# Lecture Notes: A Minibinder for the Regulatory Protein of *Methanosarcina barkeri*

The target is a regulatory protein from *Methanosarcina barkeri*.

Target sequence: MEKALEIASNIQSDYSRSSALSSLVPHFDGHRKAEFMEKALEIASNIQSDYSRAKALCFILSLMRNSPVNKLYFLWRRIIQILKEDTRSNLLSNIITLIPIMNDLGGDETLFEISRAIIDVSNWFP

Starting binder sequence: SSSLKLKRKKYSKEEKDEIESSVKKNLKKMKKKVEEEDKKDDKENEELKKEYRKQALFLLDFADDFVERYFLKSQ

The two are predicted to dock like this:
């Protein structure tokens, strides 16, 4: 595990470094798990490419789906605020990627209400 | 869809899968429209591009607000 962490921390690409650190997070407990999650989030949040940033952040959420629902929700809150700043096509791709997370957090009605909202919004410009 | 009753709060796994598939299909359709407009000379359609961004932001904000309300209510 220590060798994997050293290798991941030395990756030059921010996207690859965030992804590698993120994939190590489930293998740690307590303080070290939180420390590596915060590092991965910081690196991902500072990626300049909107597409790569969104992919890294959504990947972090996906890896943490088995976390307690409270922790997943607080991670969601931090990530969603960053994703709202993305470009038009990235925003829609982010929503598609987040569908499983929305289902985990929002219960049975969430996807139905989002489906209704999509139909309504699509009619704004017939 | 708008015909669903207020008390219908649980869905089977199959129903949830169908809703998820429908949501993904419709979002991909919207994304295709956005990408088609982005390929054009962008000065001619700036108002339409702004509107597509507004639609995408509304959907993300709606999902965010709904998740927050539902999650806090269930705690």
């Amino acid at each position: 595990m220590e060798k994997a962490l050293e290798i991941a921390s030395n990756i030059q690409s921010d996207y690859s470094r965030s992804s590698a650190l993120s994939s190590l997070v489930p293998h740690f407990d307590g303080h070290r798990k939180a420390e590596f999650m915060e590092k991965a989030l910081e690196i991902a949040s500072n990626i300049q490419s909107d597409y790569s940033r969104a992919k890294a952040l959504c990947f972090i959420l996906s890896l943490m789906r088995n976390s307690p629902v409270n922790k997943l929700y607080f991670l969601w809150r931090r990530i969603i605020q960053i994703l709202k700043e993305d470009t038009r096509s990235n925003l829609l791709s982010n929503i598609i990627t987040l569908i499983p997370i929305m289902n985990d957090l929002g219960g049975d009605e969430t996807l139905f209400e989002i489906s209704r909202a999509i139909i309504d919004v699509s009619n704004w410009f017939p | 869809s708008s015909s669903l009753k207020l008390k219908r709060k649980k869905y089977s796994k199959e129903e949830k899968d169908e809703i998820e598939s429908s949501v993904k299909k419709n979002l991909k359709k919207m994304k295709k429209k956005v990408e088609e407009e982005d390929k054009k000379d962008d000065k001619e359609n700036e108002e339409l591009k702004k509107e597509y961004r507004k639609q995408a932001l509304f959907l993300l904000d709606f999902a965010d607000d709904f998740v927050e309300r539902y999650f806090l209510k269930s705690q």

Every structure and every change in binding below was computed by a model that scores predicted interfaces; none was measured.

## Trial 1: M30D and R53N

The thing to know about M30D with R53N is that the pair was predicted to weaken the interaction with the target, so the starting design remained the best design so far. M30, in the binder's first helix, had packed on the target's L92. R53, in the second helix, had hydrogen-bonded to the backbone of D86 and packed on R88 and L91. The model placed neither new side chain reliably. Putting a charge where M30 met a leucine may have contributed.

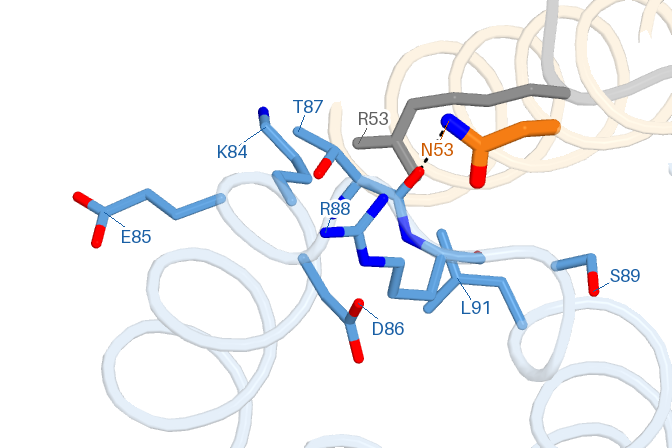
Close-up of R53N beside the target's D86, R88 and L91, with the old side chain gray, the new one orange and the target's residues blue. Each close-up shows one of several predicted models, with close polar atoms joined by dashes; only those that persist from model to model count as bonds in the text.

## Trial 2: L59G and L60R

Should the binder carry L59G and L60R, its affinity for the target would be expected to fall sharply; both changes were dropped. These neighbors sit in the second helix. L59 had packed on the target's A117 and I118, and L60 on I80, L83, K84 and I95. The variant had no dependable pose. Glycine has no side chain to fill the space, and arginine brings a positive charge close to K84, so both changes plausibly hurt.

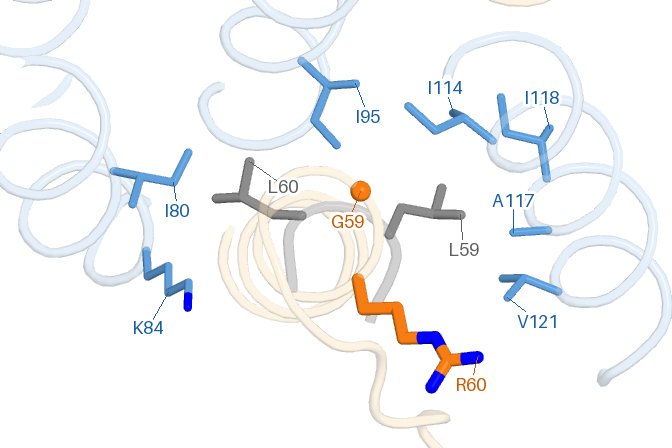
Close-up of L59G and L60R, laid onto the earlier design's pose, near the target's I80, K84, I95, A117 and I118.

## Trial 3: S2Q and K49E

Binding to the target under S2Q and K49E was predicted to be preserved, with no gain to justify keeping the changes. Residue 2, in the loop before the first helix, had no steady target contact with either side chain. K49, in the second helix, had packed on the target's R88 despite their like charges. E49 removed that clash of charge but made no steady contact of its own, which may be why nothing was gained.

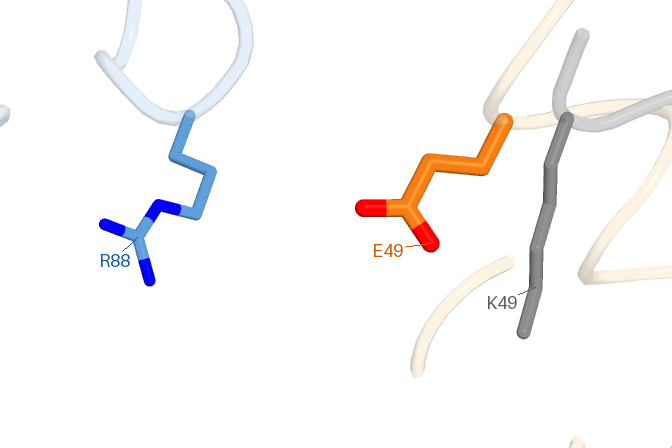
Close-up of K49E near the target's R88.

## Trial 4: F58W and A63D

The thing to know about F58W with A63D is that the pair was predicted to weaken the interaction with the target severely, and neither change was kept. In the second helix, F58 had packed on the target's V121, and A63 on M102 and I114. The model could not settle on a pose for the variant. A likely contributor is D63, which would set a negative charge among oily side chains.

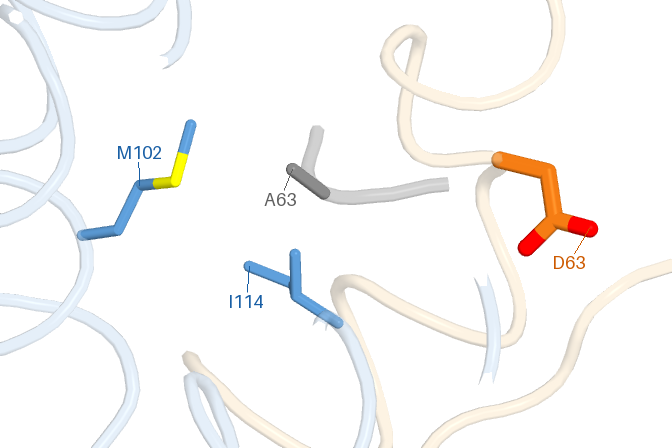
Close-up of A63D, laid onto the earlier design's pose, near the target's M102 and I114.

## Trial 5: Q55Y and A63I

Should the binder carry Q55Y and A63I, its affinity for the target would be expected to rise, so both changes were carried forward. At residue 55, in the second helix, a hydrogen bond to the backbone of the target's V121 was lost, while Y55 packed on W124 and F125. I63 kept A63's contacts with M102 and I114 and added W76 and I95. The larger, oily side chain probably suited this greasy spot, though the trial did not separate the two changes.

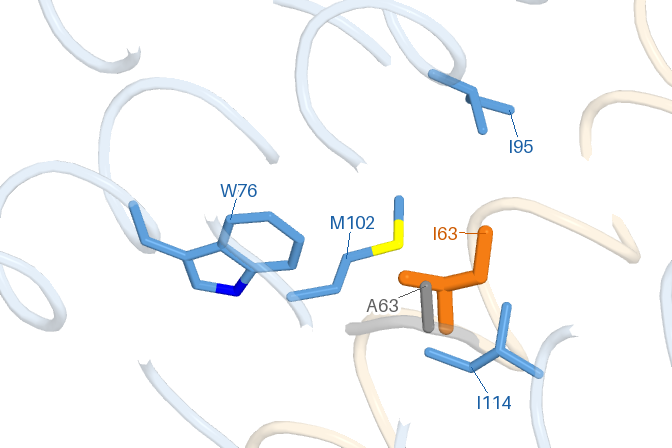
Close-up of A63I near the target's W76, I95, M102 and I114.

## Trial 6: L60D and F66K

Binding to the target under L60D and F66K was predicted to be badly impaired, and the best design so far stood. L60 had packed on the target's L83, K84 and I95; F66, further along the second helix, had packed on T110 and E113. No trustworthy pose emerged for the variant. Each change replaced an oily side chain with a charged one, and the loss of greasy contact probably outweighed any attraction to K84 or E113.

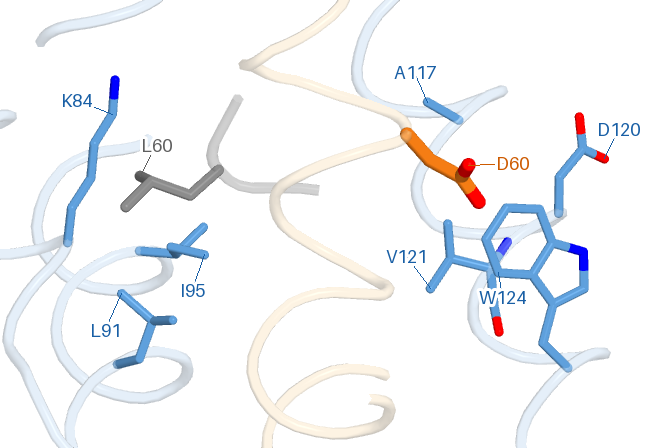
Close-up of L60D, laid onto the earlier design's pose, near the target's K84, L91 and I95.

## Trial 7: I19N and L59K

The thing to know about I19N with L59K is that the pair was predicted to weaken the interaction with the target greatly; both were discarded. I19, in the first helix, had packed on the target's L111. L59 had packed on I95, A117, I118 and V121. The new side chains could not be placed with confidence. Both changes put polar groups against oily surface, a probable cause of the loss.

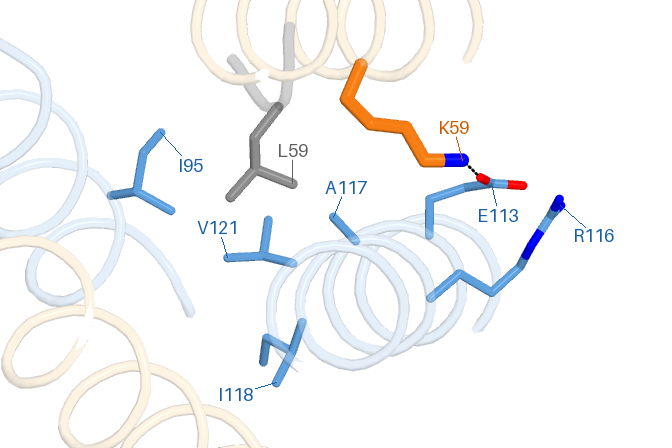
Close-up of L59K near the target's I95, A117, I118 and V121.

## Trial 8: V23P and Y55N

Should the binder carry V23P and Y55N, its affinity for the target would be expected to drop steeply, so V23 and Y55 stayed. V23, in the first helix, had packed on the target's I99, S115 and I118, while Y55 had packed on W124 and F125. The variant's pose was too uncertain to read. Proline tends to disrupt helices, which may have disturbed far more than one contact.

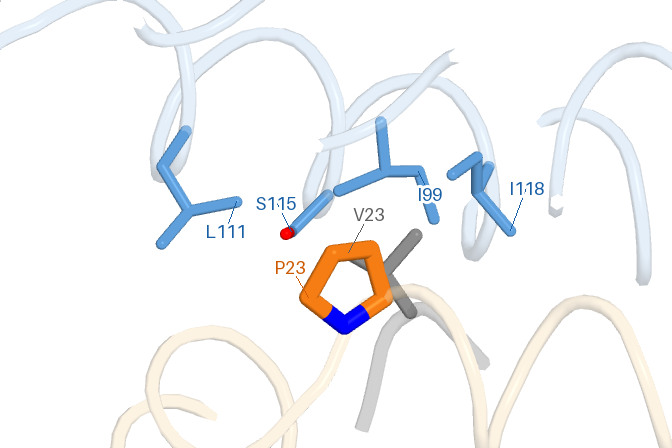
Close-up of V23P near the target's I99, L111, S115 and I118.

## Trial 9: V23I and F66Y

Binding to the target under V23I and F66Y was predicted to be improved, and both changes joined the best design so far. I23 kept V23's contacts with the target's I99, S115 and I118 and reached L111 as well. Y66 still packed on E113 but no longer on T110. The extra bulk of isoleucine is a reasonable explanation, although F66Y was never tested apart from it.

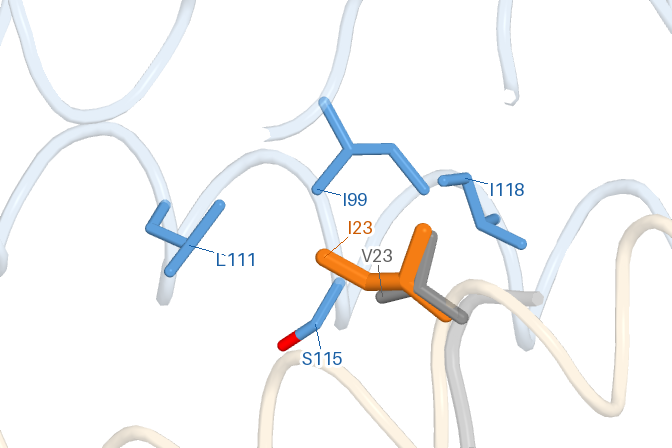
Close-up of V23I near the target's I99, L111, S115 and I118.

## Trial 10: L59M and V67F

The thing to know about L59M with V67F is that the pair was predicted to weaken the interaction with the target, so neither was kept. M59 packed on the target's I95, I118 and V121, giving up A117. V67, late in the second helix, had packed on W76, M102 and L105; F67 kept these and added Y73, T110 and I114. The contacts do not explain the loss: more touching did not mean better predicted binding.

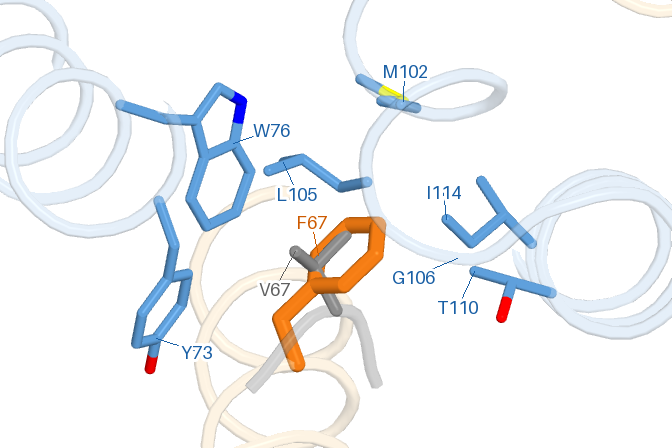
Close-up of V67F near the target's Y73, W76, M102, L105, T110 and I114.

## Trial 11: Y11F

Should the binder carry Y11F, its affinity for the target would be expected to hold steady, and Y11 was retained. This loop residue's backbone hydrogen-bonded to the target's D108, and its side chain packed near D108 and F112. F11 kept all of this. Tyrosine's hydroxyl, the only group removed, seems to matter little here.

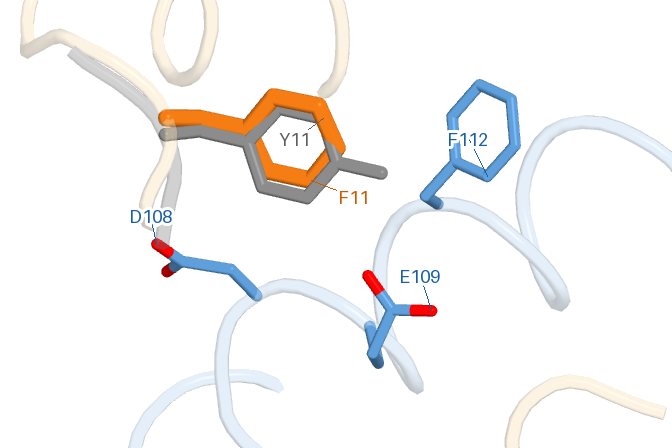
Close-up of Y11F near the target's D108, E109 and F112.

## Trial 12: L6M and N26M

Binding to the target under L6M and N26M was predicted to be impaired, so the best design so far was unchanged. In the loop, M6 gained packing on the target's F112, where L6 had made no steady contact. In the first helix, N26 had packed on I119 and S122 and hydrogen-bonded to S122; M26 packed on S115 and I118 instead. Losing that polar partnership may have cost more than the oily contacts returned.

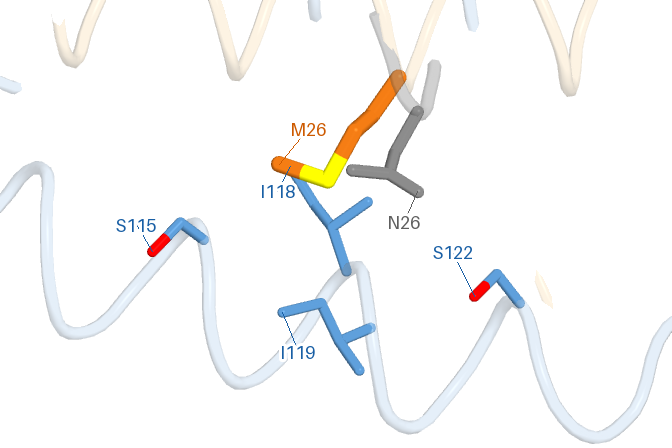
Close-up of N26M near the target's S115, I118, I119 and S122.

## Trial 13: M30T and E68M

The thing to know about M30T with E68M is that the pair was predicted to weaken the interaction with the target by a wide margin, and both were rejected. M30 had packed on the target's V121, S122 and F125; T30 kept only F125 and picked up L92. At the far end of the second helix, M68 packed on Y73 just as E68 had. Threonine's smaller, more polar side chain is a plausible culprit.

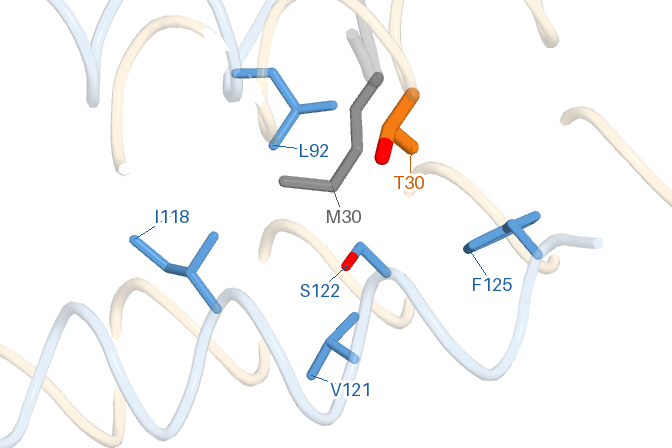
Close-up of M30T near the target's L92, V121, S122 and F125.

## Trial 14: R53Q

Should the binder carry R53Q, its affinity for the target would be expected to rise; the change was carried forward. By this stage R53 made only faint contact with the target's T87 and R88. Q53 packed on both and hydrogen-bonded to the backbone of D86 and R88. An uncharged, polar side chain probably sits more easily beside R88 than a second arginine does. With no other change present, the predicted gain belongs to R53Q.

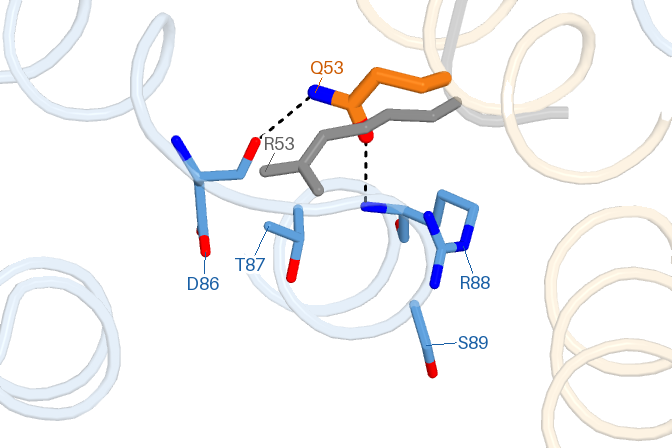
Close-up of R53Q near the target's D86, T87 and R88.

## Trial 15: Q53N and Y70L

Binding to the target under Q53N and Y70L was predicted to be heavily impaired, so Q53 and Y70 remained. N53 still packed on the target's R88 but lost T87 and both backbone hydrogen bonds. Near the end of the second helix, L70 exchanged Y70's contact with G106 for one with E109 and kept T110. Asparagine's shorter side chain may have failed to reach the backbone.

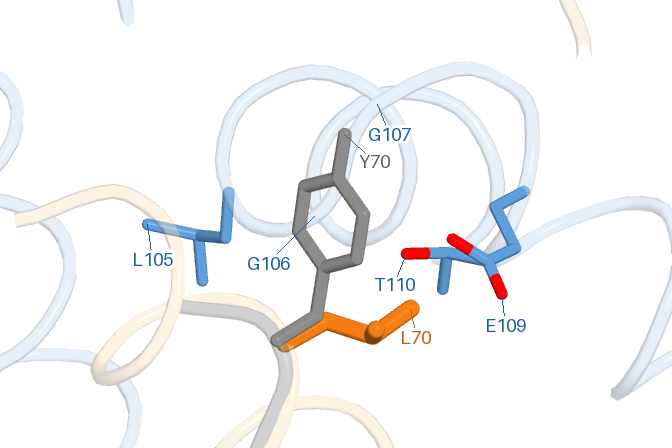
Close-up of Y70L near the target's G106, E109 and T110.

## Trial 16: K28L and F58A

The thing to know about K28L with F58A is that the pair was predicted to leave the interaction with the target alone, and neither was adopted. L28, in the first helix, packed on the target's I96, which K28 had hardly met. A58 lost F58's packing on V121 and nearly all of it on W124. The binder's F62 then packed on both, which may have covered the loss.

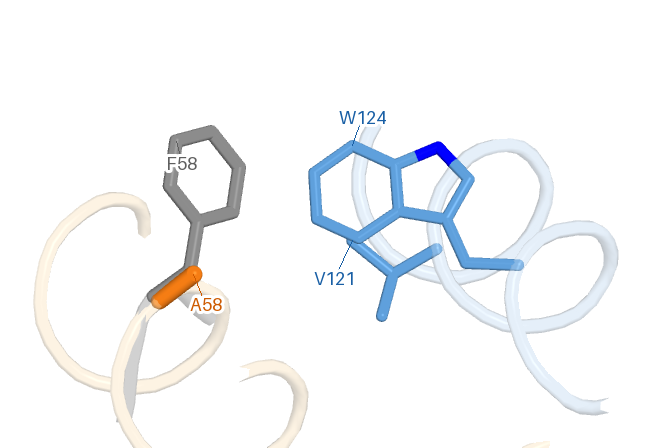
Close-up of F58A near the target's V121 and W124.

## Trial 17: E20Y and D64N

Should the binder carry E20Y and D64N, its affinity for the target would be expected to rise, and both changes were kept. In the first helix, Y20 held E20's packing on the target's I99 and L111 and added a hydrogen bond to N103. In the second, N64 still packed on I80 and gained a hydrogen bond to W76. Replacing two acids with neutral side chains that combine packing and hydrogen bonding probably helped, but the shares are unknown.

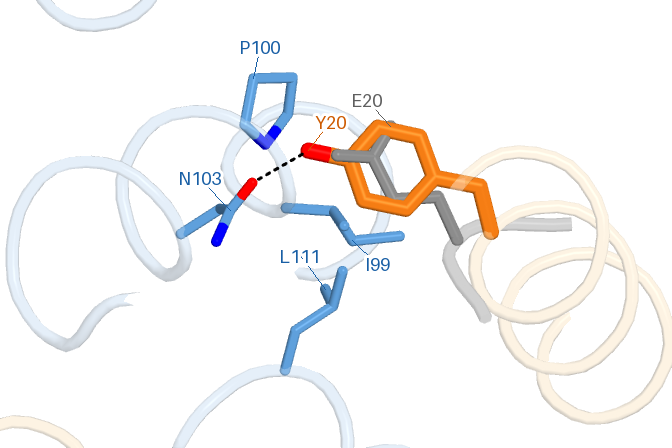
Close-up of E20Y near the target's I99, N103 and L111.

The overall best was this last design, carrying E20Y, V23I, R53Q, Q55Y, A63I, D64N and F66Y. It was predicted to bind far better than the starting design.

Final binder sequence: SSSLKLKRKKYSKEEKDEIYSSIKKNLKKMKKKVEEEDKKDDKENEELKKEYQKYALFLLDFINDYVERYFLKSQ

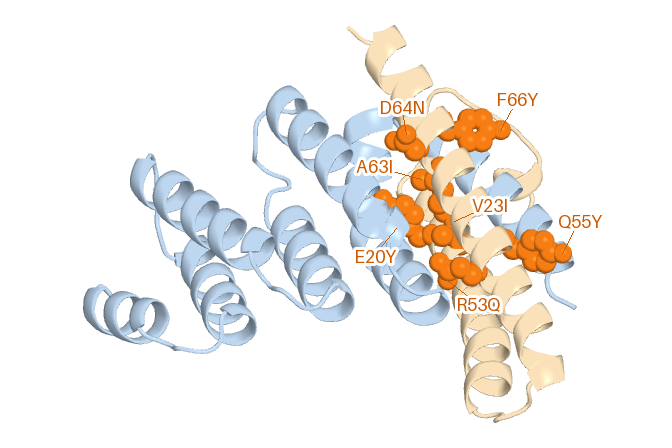
The whole final complex, with the target pale blue, the binder pale orange and the side chains that differ from the start shown as orange spheres.

## What this target wants from a binder

The predictions favor an oily core between the binder's two helices and the target. I19, I23, L59, L60 and I63 carry much of it, meeting target residues such as I95, I99, L111, I114 and I118. Polar or charged replacements at 19, 59, 60 and 63 appeared only in losing pairs, so the warning is consistent but not proven for each position. Size needs care too: isoleucine accompanied gains at 23 and 63, while the pair L59M and V67F lost.

Around that core, the predictions favor neutral side chains that can both pack and hydrogen-bond: Q53 by the target's D86 and R88, Y20 by N103, and N64 by W76. Only Q53 was shown to help by itself, and asparagine there fared poorly in both of its pairings. Y55 suits the aromatic W124 and F125, and M30 looks better left oily.

Residues 2, 11, 28, 49 and 58 tolerated at least one change with little predicted effect, so they offer room to vary. The main things to avoid are buried charge, proline within a helix, and the assumption that more contacts always mean tighter binding.